# Fitting a minibinder to a DUF1934 protein

This site on a DUF1934 domain-containing protein from Bacillota posed a mixed chemical problem. Its strands presented nonpolar side chains and backbone hydrogen-bonding groups, while nearby loops carried several glutamates. A binder had to cover the oily surfaces without leaving buried polar groups unpartnered. All structures and binding effects described here were computed, not measured.

Target sequence: MKEDVSVRVCGVQRCPGAEEDVSELVCEGVFKHTADGWLLAYEEPSEAGTVKTLLRFADSRVTLTRRGAVRSEMTFAAGECHTIFYELPLGRLTMELHTDSVCASFDGACGTLELCYRLTVRDETVSENRLAVTLAPR

Starting binder: MKKKEKEKEELKELIKKMIYQLYKRLRPPPGDSSSLTKKQKKRALKMLRIMFKNYLEKNKDSEKFYYLGEVMDEIEKE

The two are predicted to dock like this:
Amino acid sequence: MKEDVSVRVCGVQRCPGAEEDVSELVCEGVFKHTADGWLLAYEEPSEAGTVKTLLRFADSRVTLTRRGAVRSEMTFAAGECHTIFYELPLGRLTMELHTDSVCASFDGACGTLELCYRLTVRDETVSENRLAVTLAPR
Amino acid sequence: MKKKEKEKEELKELIKKMIYQLYKRLRPPPGDSSSLTKKQKKRALKMLRIMFKNYLEKNKDSEKFYYLGEVMDEIEKE
């Protein structure tokens, strides 16, 4: 049912006028097929504490939930726009998440996920982002 | 005079906190939540400048936000 996996996560961000920023993590996680998709859970170690990350795929959309030292929730579905609200010290920030593509290919617990998306504020692009996840059996 | 300097320092600390939170929340995973490099700080400031255009327009009469651009410039030079 649940399978132990090796997880490679690569995050890429480009802001207007700035160099591409790339982050990468190799860790262990748990992968599970569900009736309508799959779940992937893994933990990111950090100096401020652990971040528990859950990726859920269902109905052609991916939900990314992060808890712990970082708290966020994002929904990705190709061609859709989802509003994000962030409570910040100076007030509430409203952004739009535009999903350009959701590409997932898994054979058992092996495979890849790629999310390409843009964040905008009042129709101005704040960043262009790519999240790539590669799984292999442990 | 003293109040003005205190208000600028308070705003600077708030902006630094927002830079940290934006780095942690808006970057695709994986992301570091401890300290920021100079490059990461500059990137977050660019994002804040874009995001705060509306704040500056709505709050231009507020003494709290009067120095927002100046403070972000100062942080970027650090």
């Amino acid at each position: 049912m649940k399978e132990d996996v090796s997880v490679r996560v690569c995050g890429v961000q480009r802001c207007p006028g700035a160099e591409e920023d790339v982050s990468e993590l190799v860790c262990e996680g748990v992968f599970k097929h569900t009736a309508d998709g799959w779940l992937l859970a893994y933990e990111e170690p950090s100096e401020a504490g652990t971040v528990k990350t859950l990726l859920r795929f269902a109905d052609s959309r991916v939900t990314l939930t992060r808890r712990g030292a970082v708290r966020s929730e994002m929904t990705f579905a190709a061609g859709e726009c989802h509003t994000i609200f962030y409570e910040l010290p100076l007030g509430r920030l409203t952004m739009e998440l535009h999903t350009d593509s959701v590409c997932a290919s898994f054979d058992g617990a092996c495979g890849t996920l790629e999310l390409c998306y843009r964040l905008t504020v009042r129709d101005e692009t704040v960043s262009e982002n790519r999240l790539a996840v590669t799984l292999a059996p442990r | 005079m003293k109040k003005k300097e205190k208000e600028k320092e308070e705003l600077k600390e708030l902006i630094k906190k927002m830079i940290y939170q934006l780095y942690k929340r808006l970057r695709p995973p994986p992301g570091d939540s401890s300290s920021l490099t100079k490059k990461q700080k500059k990137r977050a400031l660019k994002m804040l400048r874009i995001m705060f255009k509306n704040y500056l327009e709505k709050n231009k009469d507020s003494e709290k936000f009067y120095y927002l651009g100046e403070v972000m410039d100062e942080i970027e030079k650090e």

The 78-residue binder met the target with two helices and the loop between them. Each trial made two swaps in the current lead, the best design up to that point. Below, target residues are always labelled as such, and all others belong to the binder.

## 1. R25K and K39Q

The predicted effect of R25K and K39Q on binding, judged against the starting design, was neutral. In helix 1, K25 still lay against target Y86 but lost the hydrogen bonds to target Y86 and E87. In helix 2, Q39 gave up a salt bridge to target E19. These polar links seemed dispensable, and neither swap was kept.

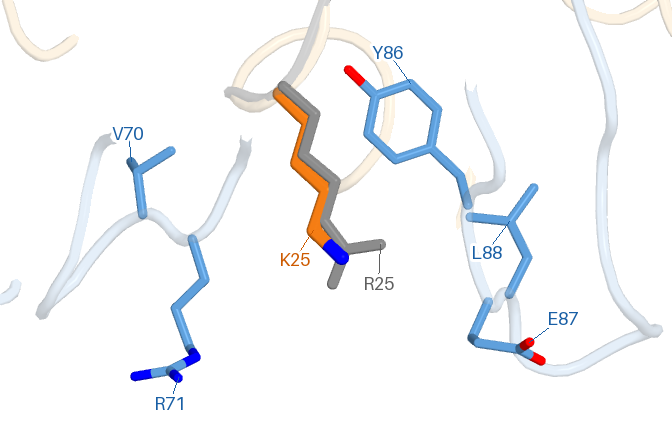
R25K near target Y86 and E87, with the old side chain gray, the new one orange and target residues blue. These views use one predicted model apiece and draw its polar contacts as dashes; the discussion ignores those that don't recur across predictions.

## 2. L26M and G31S

When it came to L26M and G31S, modelled binding stayed where it was, as did the current lead. At the end of helix 1, L26 had nestled among target Y86, M95 and L119. Methionine, also nonpolar, retained the last of these contacts. In the loop, S31 added hydrogen bonds to target E44 and R66, without net benefit.

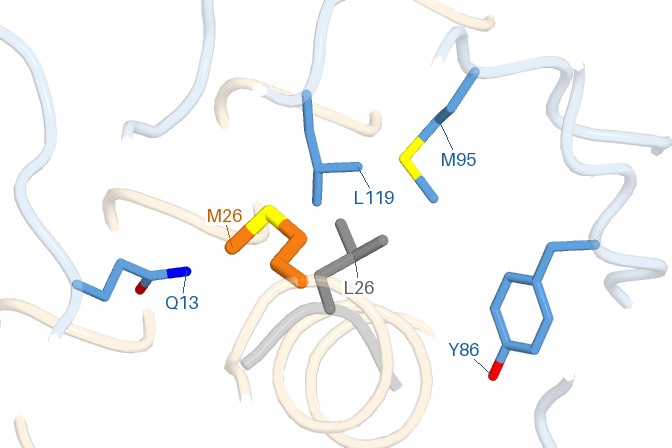
L26M among target Q13, Y86, M95 and L119.

## 3. K24R and R43E

Once K24R and R43E were introduced, the binder was predicted to be neither tighter nor weaker. R24 stayed against target V70 but lost a hydrogen bond to target A69. In helix 2, E43 still touched target C15 but forfeited the salt bridge to target D21. Even charge reversal appeared tolerable here, though the pair was not adopted.

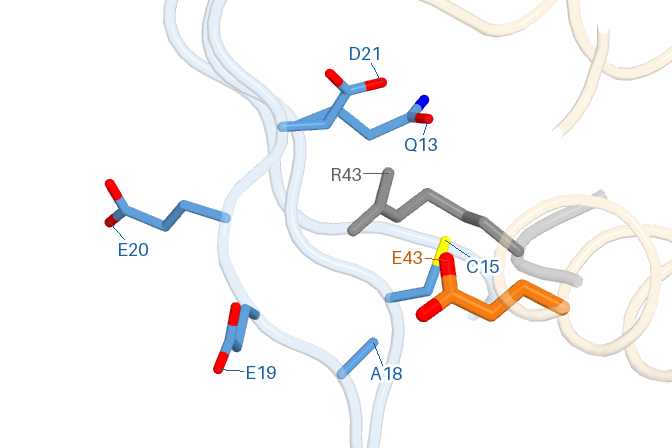
R43E beside target C15, E19 and D21.

## 4. L26M and R43K

The computed effect of L26M with R43K was neutral, leaving the current lead in place. M26 touched target M95 and V126 and preserved its backbone hydrogen bond to target Q13. K43 traded arginine's contacts for one with target V126, again suggesting that the salt bridge was not essential.

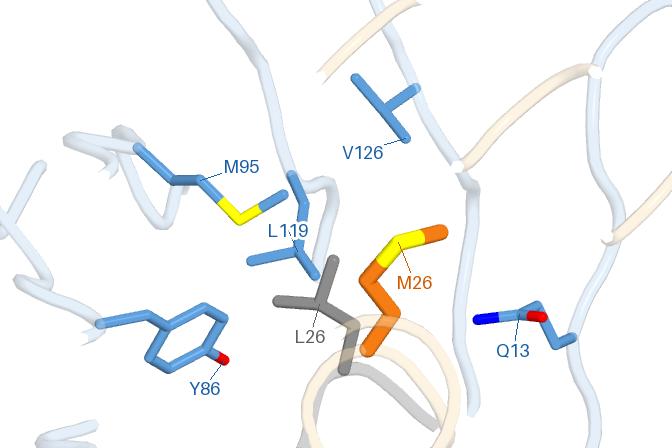
L26M with target Q13, M95 and V126.

## 5. K24M and D32S

With K24M and D32S, predicted binding got better, and this design became the current lead. In the loop, D32 had sat close to target E47, so an uncharged serine plausibly relieved repulsion between two acids. M24 kept its contact with target V70 and made a backbone hydrogen bond to target R66. Either swap could have supplied the gain.

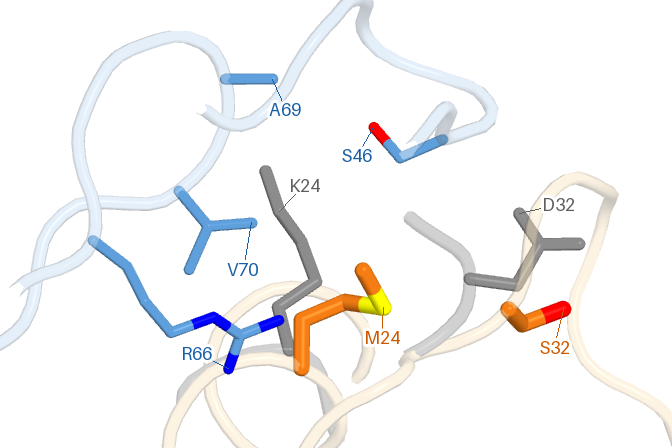
K24M and D32S near target S46, R66, A69 and V70.

## 6. Y20M and L26K

Once Y20M and L26K were introduced, the binder became far weaker in the model, and both were discarded. Y20, in helix 1, had rested on target E47 and A48. The variant could not be placed reliably, so its contacts were unknown. One possible cause was the cost of burying lysine's charge beside target M95 and L119.

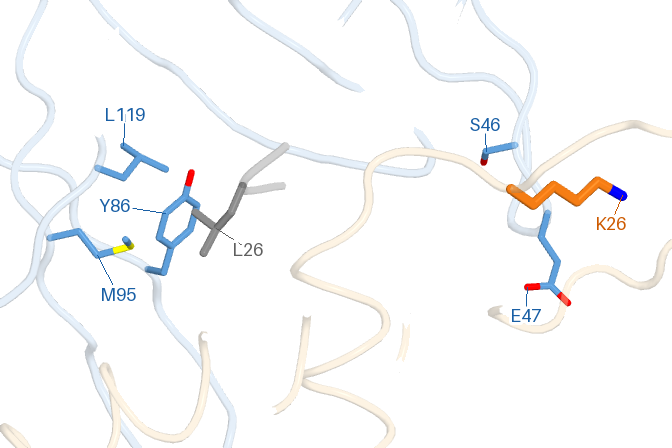
L26K, with the variant laid onto the earlier design's pose, near target Y86, M95 and L119.

## 7. Y23M and N54A

Judged against the current lead, Y23M and N54A brought a reduction in predicted binding and were dropped. In helix 1, methionine could not replace tyrosine's hydrogen bond to target D21. In helix 2, A54 still touched target R122 but lost the hydrogen bond to it and the contact with target V121. Removing either polar group may have mattered.

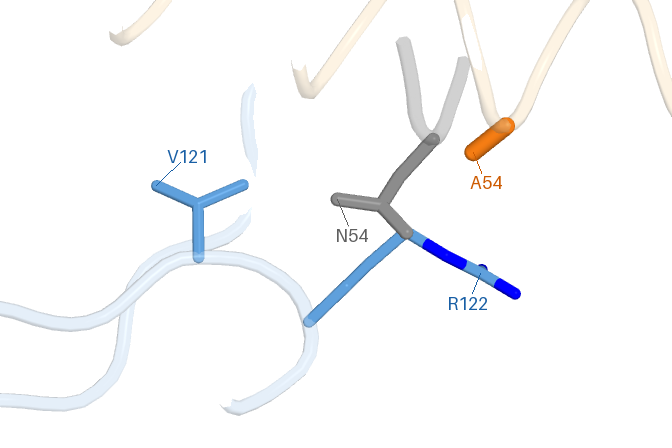
N54A beside target V121 and R122.

## 8. G31P and K46Q

As for G31P and K46Q, modelled binding got worse, so neither was retained. The backbone of G31 had hydrogen-bonded to target S23 and E44. Proline, which restricts the backbone and lacks an amide hydrogen, only grazed target S23. Meanwhile, Q46 in helix 2 lost lysine's hydrogen bond to the backbone of target P16.

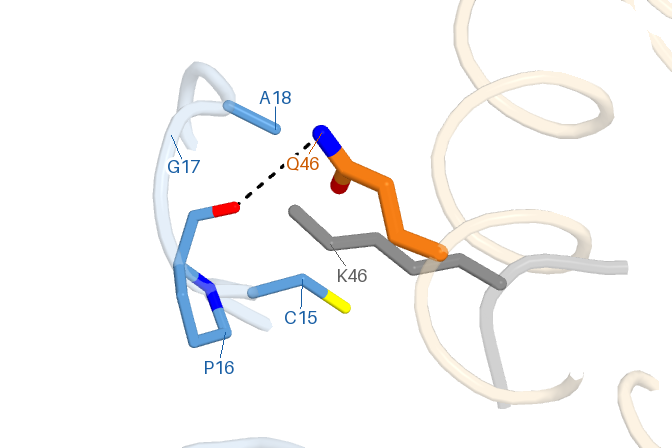
K46Q alongside target C15, P16, G17 and A18.

## 9. R25Y and N54A

With R25Y and N54A in place, the design became a weaker predicted binder and was set aside. Y25 reached beyond target Y86 to target S72, M74, I84 and M95, while A54 again lost the hydrogen bond to target R122. The wider aromatic footprint did not rescue the pair. Suspicion fell on N54A, although it was never tested alone.

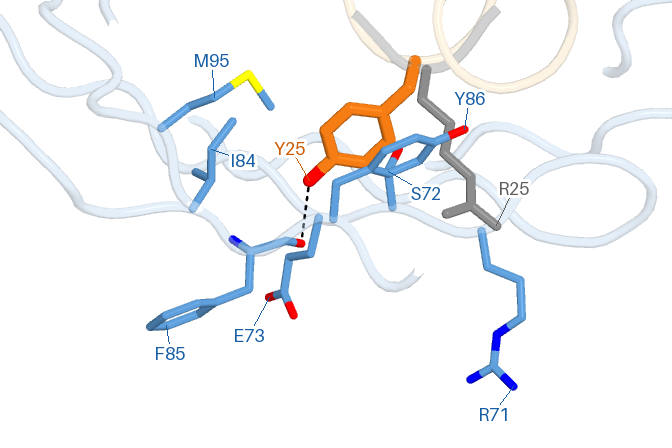
R25Y among target S72, I84, Y86 and M95.

## 10. R25E and Y55F

The predicted effect of R25E and Y55F was an improvement, and both were carried forward. E25 lay against target Y86 and hydrogen-bonded to it, a natural pairing for carboxylate and tyrosine. In helix 2, F55 replaced a hydrogen bond to the backbone of target L90 with packing against that residue. Q21 and L22 also gained contact with target L88, so the benefit may have involved a better seating of helix 1.

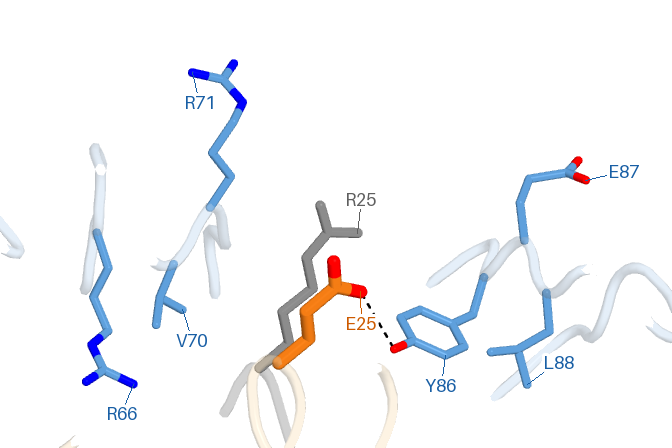
R25E near target R71, Y86, E87 and L88.

## 11. R27N and S32R

When it came to the loop swaps R27N and S32R, computed binding got far worse, and both were rejected. The shorter, neutral N27 exchanged a salt bridge with target D21 for a hydrogen bond to target Q13. R32 lost serine's hydrogen bond to target S46 and merely brushed target E47, forming no salt bridge despite the opposite charge.

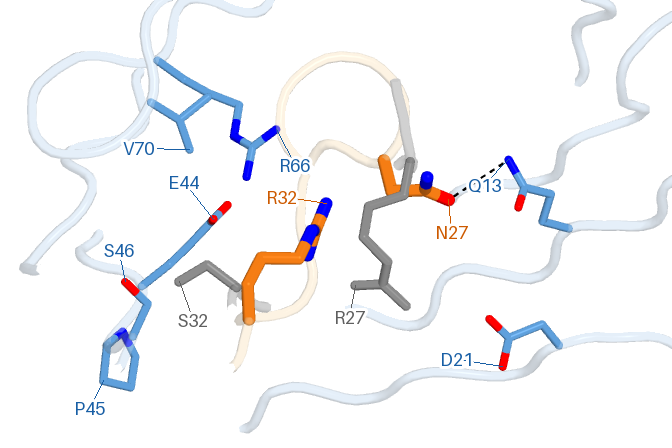
S32R and R27N with target Q13, D21, P45 and S46.

## 12. S33E and N54Q

Once S33E and N54Q were introduced, the binder was expected to be weaker, and the current lead stood. S33 had skimmed target E47, whereas E33 found no lasting partner, perhaps because the acids repelled. Q54 reached target L93 and T94, but elsewhere L26 lost its backbone hydrogen bond to target Q13. The contacts singled out no cause.

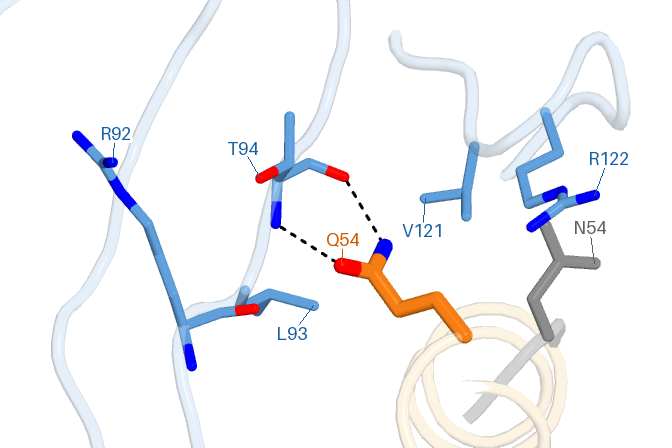
N54Q, with the old binder laid onto the new pose, near target L93, T94 and R122.

## 13. L26R and K53N

The modelled effect of L26R and K53N was a large reduction in binding, and neither was kept. R26 lost leucine's contacts with target Y86 and M95, and the binder shifted on the target. In helix 2, N53 surrendered a salt bridge to target E124. Together with trial 6, this suggested that positive charge suited position 26 poorly.

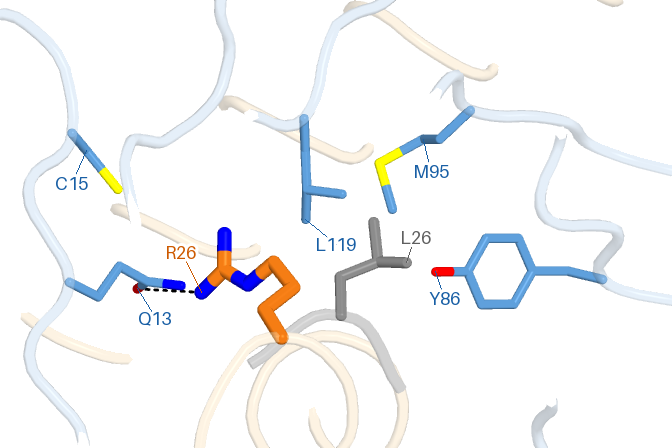
L26R among target Q13, Y86, M95 and L119.

## 14. E25S and F52W

With E25S and F52W, predicted binding got far worse, so the current lead remained. S25 still touched target Y86 but no longer hydrogen-bonded to it. In helix 2, F52 had fitted against target L88, L90, G91 and L93. Tryptophan held only target L90 and L93, possibly because its larger ring fitted less well.

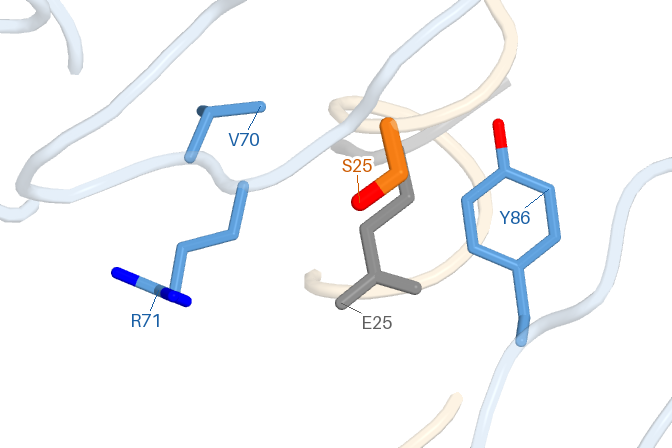
E25S beside target V70, R71 and Y86.

## 15. P29I and S34L

Once P29I and S34L entered the loop, the design became a tighter predicted binder and the current lead. P29 had contacted target L64, R66 and L131. I29 instead lay along target V9, C10, G11, S23 and E24, largely taking over from P30, which moved to target E44. L34 kept contact with target E47 and added target A48. This rearrangement may explain the gain, but neither swap was isolated.

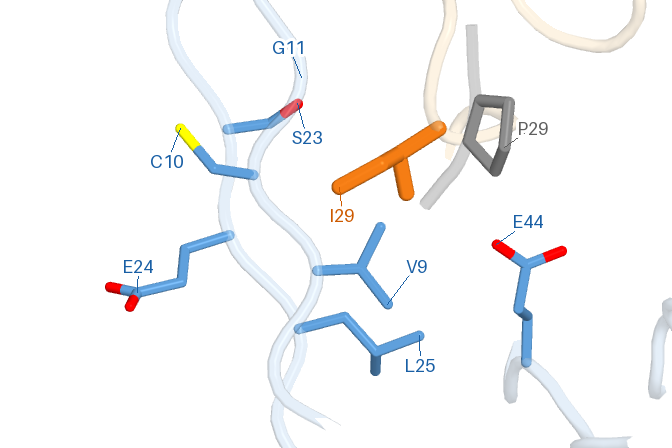
P29I near target V9, C10, G11, S23 and E24.

## 16. R43L and M51F

Against the current lead, the computed effect of R43L and M51F was a large reduction, and both were dropped. L43 lost a hydrogen bond to the backbone of target E19. In helix 2, M51 had touched target Y86, L93 and V126 and made a backbone hydrogen bond to target R122. The stiffer phenylalanine reached only target L93.

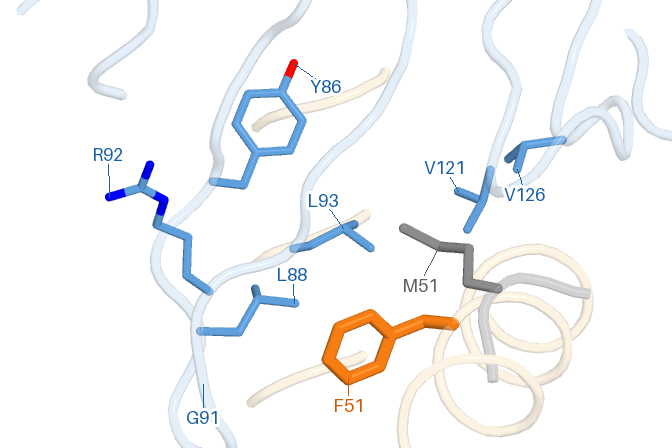
M51F among target Y86, L93 and V126.

## 17. K46Q and M51F

As for K46Q and M51F, modelled binding got far worse, and the pair was discarded. Q46 lost its contact with target G17, and F51 again touched only target L93. In both M51F variants, neighbouring I50 and F52 also lost contacts, suggesting that the ring disturbed a patch that flexible methionine could fit.

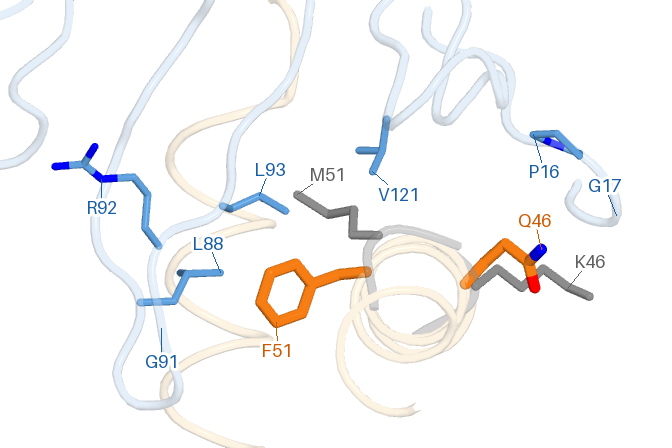
M51F and K46Q near target P16, G17, L88 and L93.

## What the predictions favor

The best design came from trial 15 and carried K24M, R25E, P29I, D32S, S34L and Y55F. It was predicted to bind far better than the start, with a confidently modelled interface.

Final binder: MKKKEKEKEELKELIKKMIYQLYMELRPIPGSSLSLTKKQKKRALKMLRIMFKNFLEKNKDSEKFYYLGEVMDEIEKE

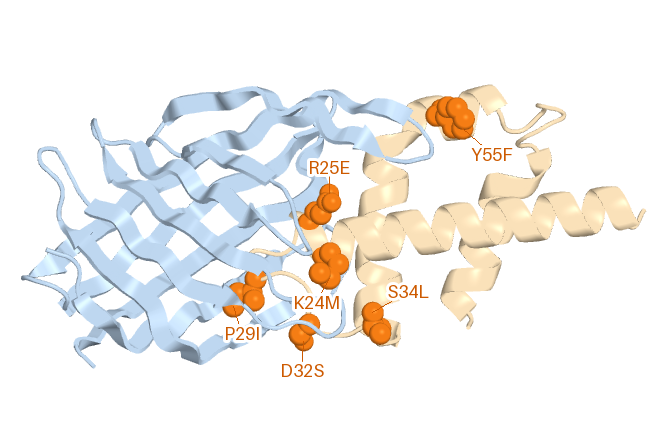
The final complex, with the target pale blue, the binder pale orange and side chains that differ from the start as orange spheres.

Because swaps came in pairs, preferences at single positions remain inferences. The predictions favored a nonpolar face, built from M18, L22, L26, M51, F52 and F55, over the patch around target Y86, L88, L90 and L93. Beside it, they favored methionine at 24 against target V70 and a glutamate at 25 to hydrogen-bond with target Y86. The loop did best with arginine at 27 facing target D21, nonpolar side chains at 29 and 34, and small, uncharged residues at 31 to 33.

The predictions argued against positive charge at 26, bulkier aromatics at 51 or 52, proline at 31, acids near target E47 and replacement of N54. Salt bridges from positions 39 and 43 appeared dispensable.